# Designing a nanobody against the rhodanese domain of dual specificity protein phosphatase 7

The target is the rhodanese domain of human dual specificity protein phosphatase 7.

Target sequence: GGASLLLLDCRPHELFESSHIETAINLAIPGLMLRRLRKGNLPIRSIIPNHADKERFATRCKAATVLLYDEATAEWQPEPGAPASVLGLLLQKLRDDGCQAYYLQGGFNKFQTEYSEHCE

Starting nanobody, numbered sequentially along the chain: QVQLVESGGGLVQPGGSLRLSCAASGRLENIISINWVRQPPGKGLEWVSGILFEWGYKTYADSVEGRFTIIRDNDKKMVYLQMTSLKTEDTAVYYCAKGGPLIGFGPKFYEGQGTQVTVSS

The two are predicted to dock like this:
């Protein structure tokens, strides 16, 4: 059958509330929790502040294609010795958890330039 | 099972044009996205362009933006890569692959033999 998408917006909450891609779930990662994310000790659903979105993620994350985006990442290439980005850490955590996860090249900035009718 | 088959490559001069085709066996609506990747001689794979079917969202690598256009044709079950203003550095084997515009994990699901593009004077 048809594939389904589950969009995760990993930008700060203020940017998400200003505008975001329709249907996206905000992942609000407080700076204090970044170390836990780097260690793999942060469950993804725990960083979803909206309760209904948390349940939508929990029920769909293994069956849907999970598509992450941030503000502007165009290309993400993990390199030895380079600091891991939040986007990269989240992608790795989602994949370790068994999700089919990808990211939206160019982030929200690129998307809204030509696809603003699909932003809320 | 959906399989992707590439065609349309050839030998062209710099500044020339080619249109590559990606034919899907089965239904395109079962695919979230299609990406074009390429392997230049003696180098690894590099991502070229992608289209996400949900909104027709199109993306391009910086090196090809403005010169290449990804095109979806639902009626013919085809995705194309229209290449113009070709340069010698565009010489590569080109593959189409299922998945999102995925960078950093490489194209994991190309199945075809690819199609050779050679740009040479």

All structures and outcomes here are computed, not measured.

## The binder's CDR loops

Imagine a variant that differs from the starting binder only by L102G. How would its predicted affinity compare? It is roughly unchanged. In the binder's CDR3 loop, L102 rests against target Y102, whereas glycine only grazes target R95 and Y103. The leucine seems dispensable, though new contacts from binder E29 to target G2 and A3 may compensate. The starting design remains the running best.

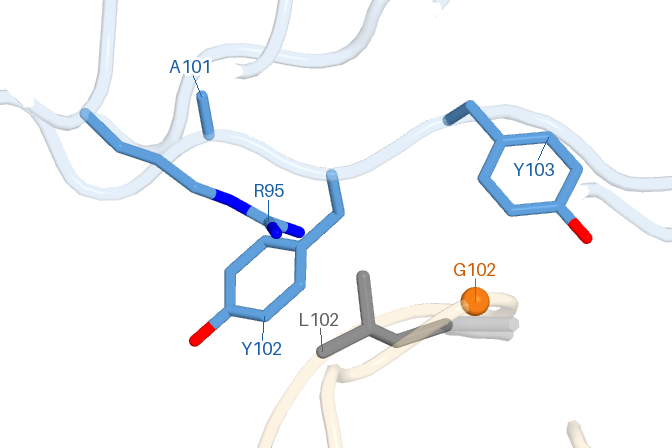
L102G beside target R95, Y102 and Y103, with the old side chain in gray, the new in orange and target residues in blue. Here and below, any dashes link polar atoms that lie close in one sampled model; only those that persist from model to model count as bonds in the text.

Does I32V/W55Y/I103R make the modelled binder less effective? Yes, far less, and it cannot be placed reliably. Beforehand, binder I32 meets target A3, L5 and T65, and binder I103 meets target W76 and Q105. Binder W55 lies against target L7, I21, F111 and H118 and hydrogen-bonds to target E22. No single replacement can be blamed.

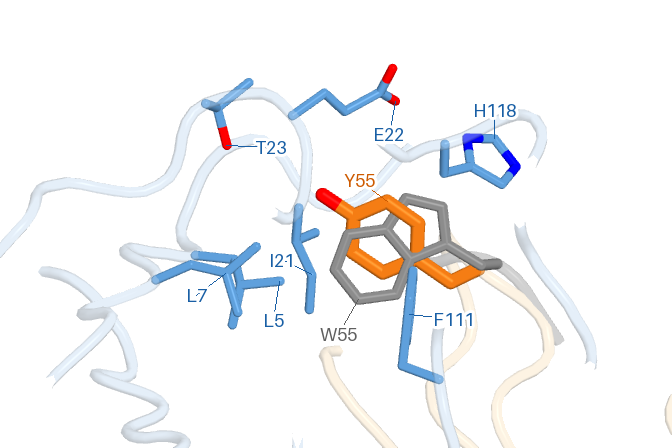
W55Y with target L7, I21, E22, F111 and H118.

Is the binder improved by P101S/L102M/G104Y? It appears not; predicted binding worsens. Serine hydrogen-bonds to target Q105, methionine keeps the contact with target Y102, and tyrosine reaches target W76, P78 and R95. However, the binder shifts, losing hydrogen bonds to target E22 and Y115. Those losses may outweigh the gains in CDR3.

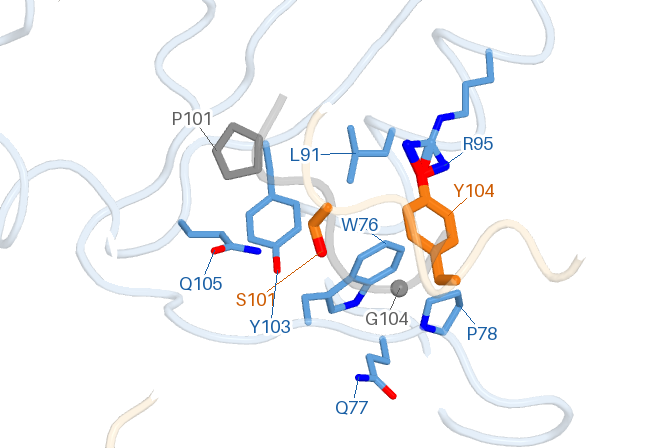
G104Y and P101S with target W76, P78, R95, Y103 and Q105.

After P101Y/I103R/F105W, is the binder expected to bind more or less avidly? Far less avidly, with no dependable pose. Three larger side chains enter a loop that had touched target W76 and Q105. Crowding, or an arginine where a hydrophobic side chain had been, could be responsible.

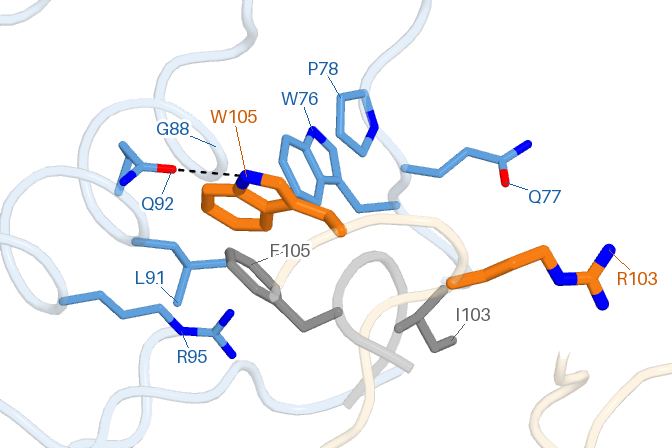
F105W and I103R with target W76, L91 and R95.

Suppose the running best carries G56V/I103Y/G104M. How does its computed affinity compare? It is much lower, and the placement is uncertain. Binder G56, in CDR2, had formed a backbone hydrogen bond to target Y115. Valine may restrict that backbone, but the two CDR3 replacements could equally be the cause.

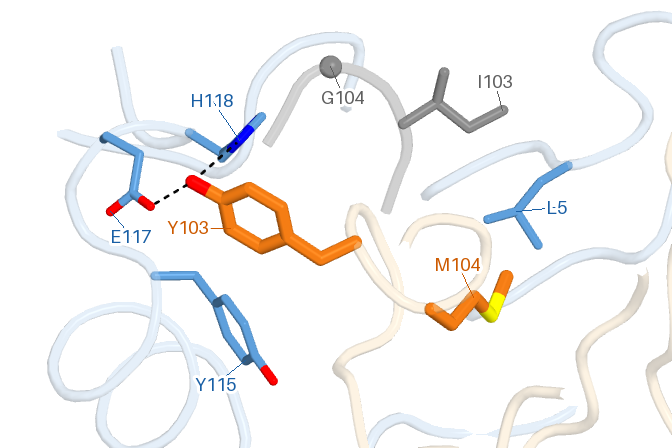
I103Y and G104M with target L5, Y115 and H118, the old binder overlaid on the new pose.

Does K58W/I103H/F105Y weaken predicted binding? Yes, greatly. The original residues supply a backbone hydrogen bond to target Y115 and contacts with target W76 and Q105, while the variant has no trustworthy pose. Every variant lacking one so far replaces binder I103, which suggests that this isoleucine matters.

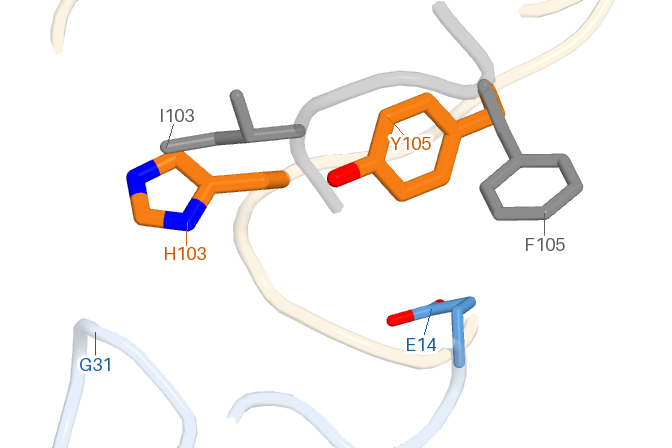
I103H and F105Y with target E14 and G31, the old binder overlaid on the new pose.

## The target's hydrophobic surface around L5, L7 and F111

Is the binder improved by L28I/W55Y/L102G? Apparently not; predicted binding stays about level. Binder position 28 makes no lasting contact either way. In a shifted pose, tyrosine retains target L7, F111 and H118 but loses I21 and E22, while the glycine backbone bonds to target Y103. Tryptophan therefore seems not to be essential.

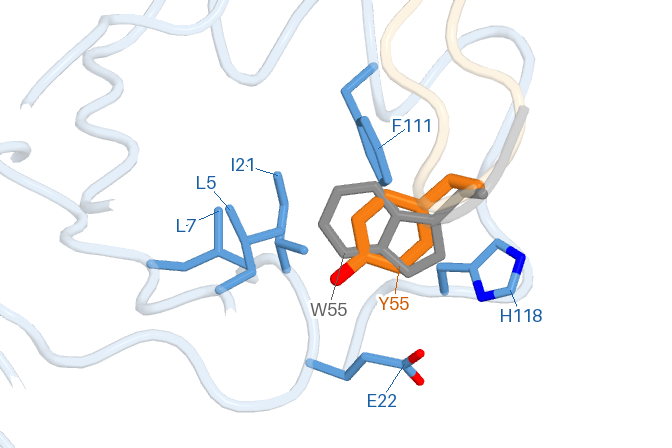
W55Y with target L7, I21, E22, F111 and H118.

After I32V alone, does the modelled binder hold on more or less avidly? Apparently neither. The shorter CDR1 side chain keeps target T65 but lets go of target A3 and L5. The pose shifts and binder E29 picks up target G2 and A3, perhaps balancing the loss. The starting design is still the running best.

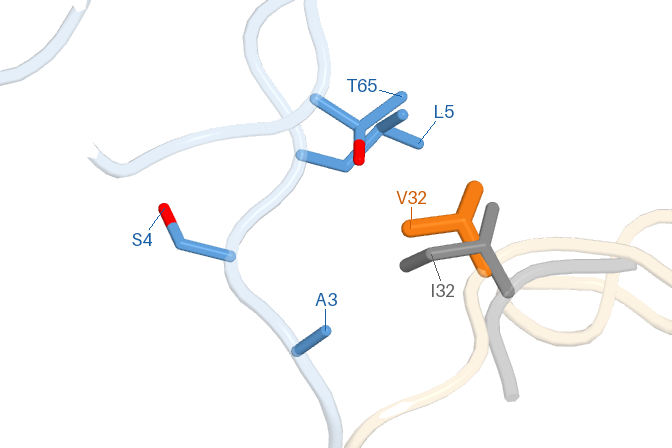
I32V with target A3, L5 and T65.

Imagine the running best with W55F/L102G/G104F. How would its predicted affinity compare? It is slightly higher, and this variant becomes the running best. Binder F55 covers the same patch as tryptophan, touching target E22 without a hydrogen bond. Binder F104 takes over the contact with target Y102 that leucine gives up. Phenylalanine plausibly suits both largely nonpolar sites, though the contributions cannot be separated.

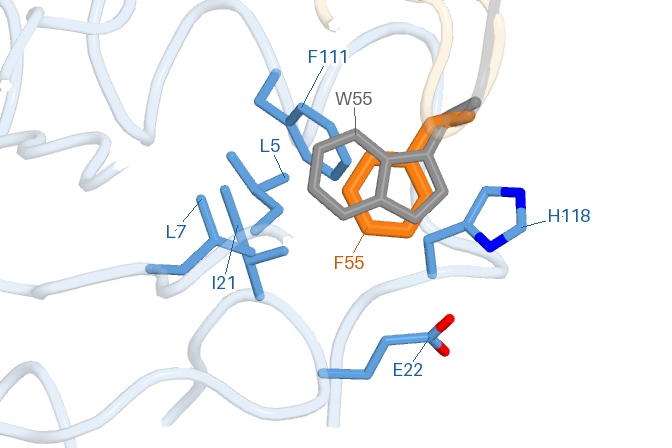
W55F with target L7, I21, E22, F111 and H118.

## CDR3 and the target strand around Y103

Does I32V/P101G/F105G render the binder less effective? No, it is predicted to be about equally effective, and the replacements are not kept. Valine adds target L5, and binder G101 loses proline's contact with target L104. As the pose shifts, binder G105 and I103 form backbone bonds with target Y103 and Q105, respectively. Binder W47, Y57 and T59 lose contacts with target Q105, so the trade may be even.

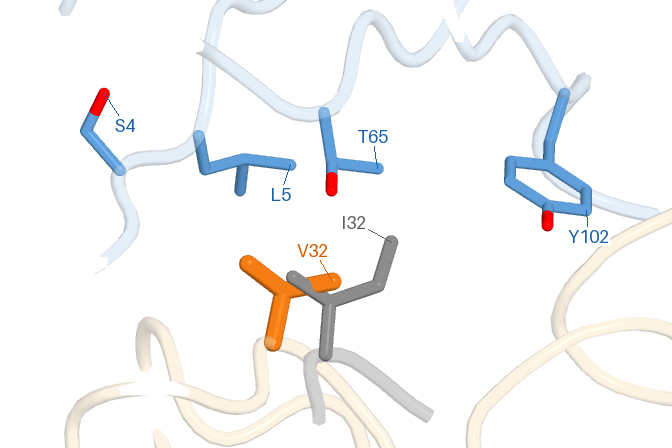
I32V with target S4, L5, T65 and Y102.

Is the binder improved by P101S/F105G/K108F? It appears so, by a large predicted margin, and all three replacements are carried forward. Where proline touched target L104, serine meets target W76 and Y103, hydrogen-bonds to target R95 and pairs backbones with target Y103. In the shifted pose, binder I103 also pairs with target Y103, and binder G100 bonds to target R95. Binder G105 only brushes the target, and F108 makes no stable contact.

Unlike proline, serine has a backbone NH and a hydroxyl, which may help the loop lie along the target strand. Context probably matters, since P101S also appeared in an earlier, poorer variant.

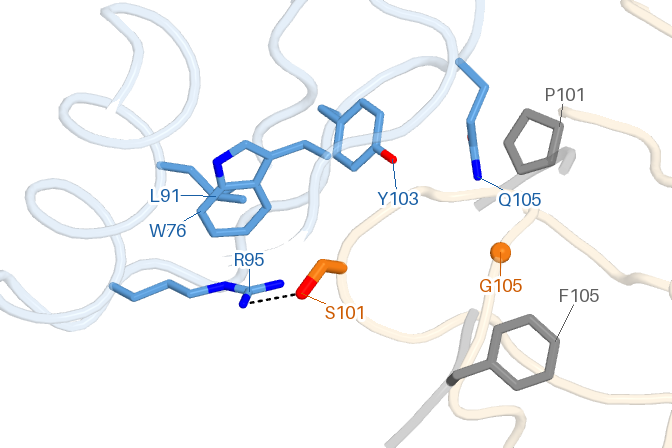
P101S and F105G with target W76, R95, Y103 and Q105, the old binder overlaid on the new pose.

## Binder positions 55 and 104

After F53L/F55P/F104G, is binding expected to be more or less avid? Much less avid, with no credible pose. Binder F53 had no lasting contact, but F55 covered the patch around target F111, and binder F104 leaned on target L104. Removing these two rings probably strips away important hydrophobic packing.

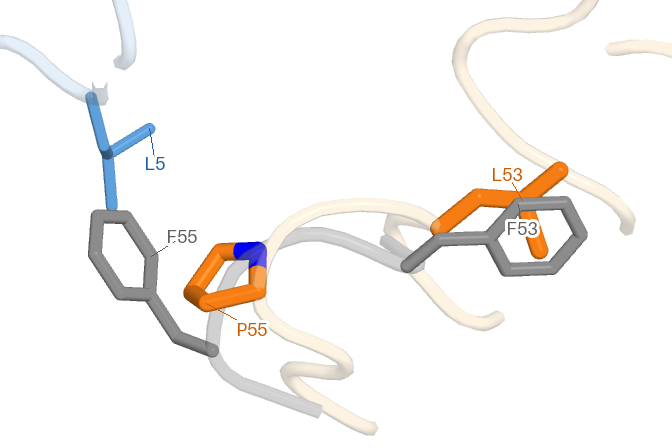
F55P and F53L with target L5, the old binder overlaid on the new pose.

Picture a variant differing from the running best only by F55Y. How does its computed affinity compare? It is lower. Tyrosine gains a hydrogen bond to the backbone of target E22 but loses target L7, and CDR3 loses contacts along target Y103 to Q105. The hydroxyl may displace the ring. Tyrosine was tolerated earlier, but in place of tryptophan and with a different CDR3.

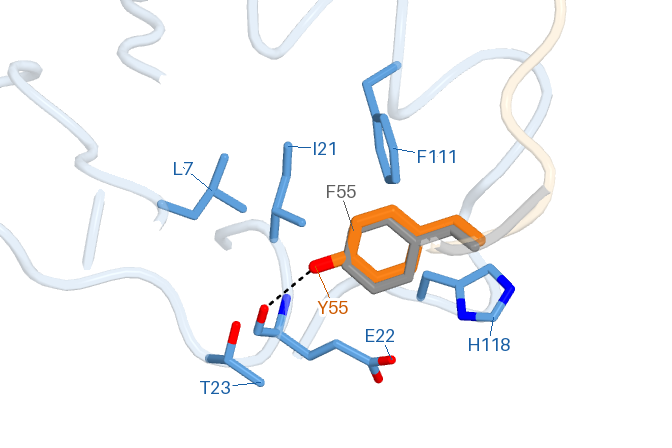
F55Y with target L7, I21, E22, F111 and H118.

Does F55K/G56I/F104S make the modelled binder less effective? Yes, far less, and its position becomes uncertain. Charged and polar side chains replace the rings that met target F111 and L104, while a branched residue replaces the glycine bonded to target Y115. Any of these could disrupt the fit.

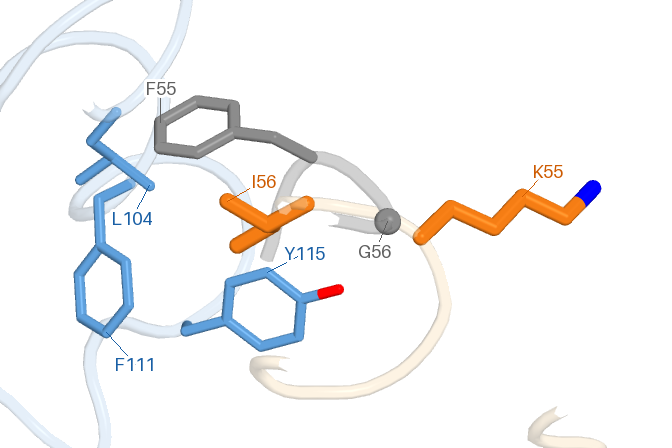
F55K and G56I with target L104, F111 and Y115, the old binder overlaid on the new pose.

Is the binder improved by F104G alone? It appears not; predicted binding falls sharply. Phenylalanine had rested on target L104 with its backbone bonded to target Q105. Glycine instead pairs with target Y103, and binder G100 and S101 lose their bonds to target R95. The ring may keep this version of the loop aligned on the strand.

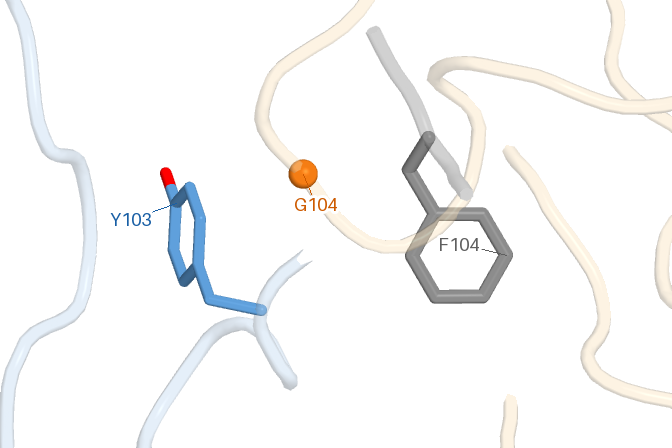
F104G with target Y103, the old binder overlaid on the new pose.

## Binder position 32 and the neighboring CDR3

After I32V in the present running best, is predicted binding more or less avid? Slightly more avid, and the replacement is kept. Here isoleucine touches only target T65, whereas valine also reaches target A3 and L5. The same replacement was neutral in the starting design, so its benefit seems to depend on how the rest of the binder sits.

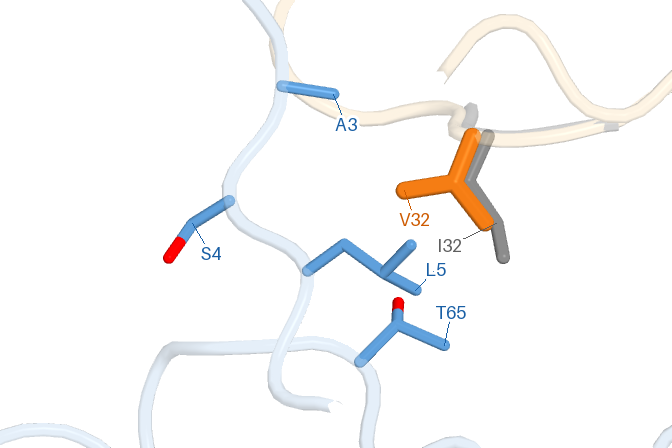
I32V with target A3, S4, L5 and T65.

Imagine adding L28I/S101P/G102L. How would the expected affinity compare? It is far lower. Proline gives up serine's hydrogen bonds to target R95 and Y103, the pose shifts, and binder G100 also loses target R95. Leucine reaches target Q105, while isoleucine merely skims target G1. The lost bonds are a likely cause, although S101P is not tested alone.

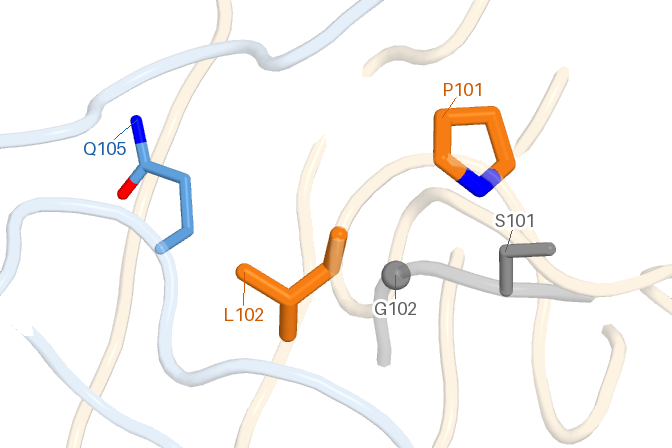
S101P and G102L with target Q105, the old binder overlaid on the new pose.

Does V32Y/S101D/I103L weaken computed binding? Yes, severely, leaving no reliable pose to explain why. Tyrosine may be too large for valine's site beside target A3, L5 and T65. The other replacements alter both residues that pair with the backbone of target Y103, and even leucine may not reproduce isoleucine's fit against target L67, Y102 and L104.

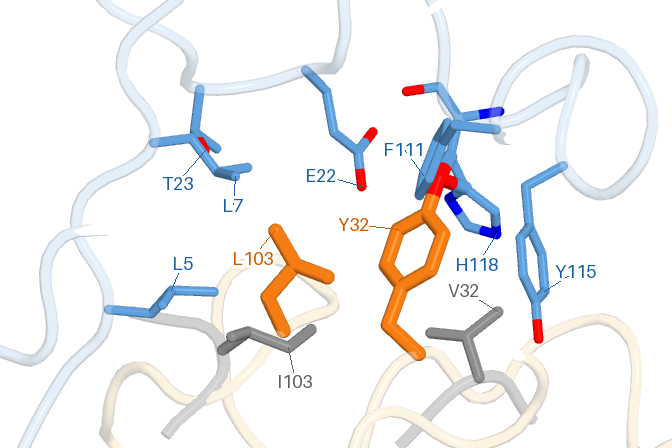
V32Y and I103L with target L5, L7, F111 and Y115, the old binder overlaid on the new pose.

## The whole interface

The best design overall carries I32V/W55F/P101S/L102G/G104F/F105G/K108F. It is predicted to bind far better than the start, with a confidently modelled interface.

Final sequence: QVQLVESGGGLVQPGGSLRLSCAASGRLENIVSINWVRQPPGKGLEWVSGILFEFGYKTYADSVEGRFTIIRDNDKKMVYLQMTSLKTEDTAVYYCAKGGSGIFGGPFFYEGQGTQVTVSS

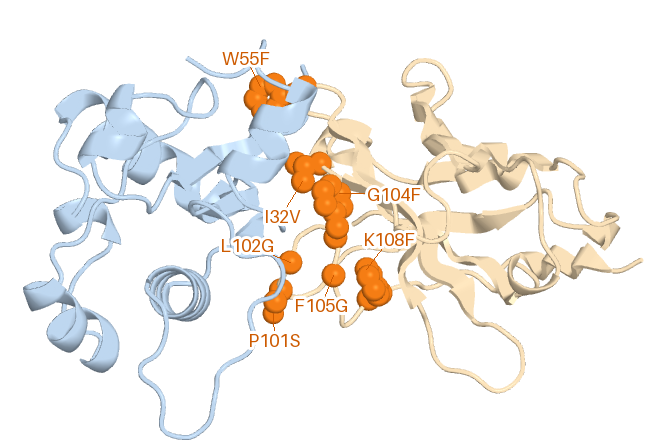
The final complex, with the target pale blue, the binder pale orange and side chains that differ from the start as orange spheres.

The predictions favor a binder that covers the target's hydrophobic patch with CDR2 and pairs CDR3 with the strand around target Y103. In CDR2, they prefer phenylalanine to tyrosine at position 55, against target L7, I21, F111 and H118. Binder Y57 adds packing on target F111 and Y115, and the backbones of binder G56 and K58 bond to target Y115. A small hydrophobic residue at binder position 32 suits target A3, L5 and T65.

In CDR3, they favor a small hydrogen-bonding serine at 101 facing target R95, isoleucine at 103 and phenylalanine at 104, with glycines accommodated at 102 and 105. Only F104 has its importance there shown by a single replacement.

They argue against removing the ring at binder position 104. With less certainty, because those replacements came in groups, they also disfavor a nonaromatic residue at 55, bulk at 32 or 56, a return to proline at 101, and replacing I103.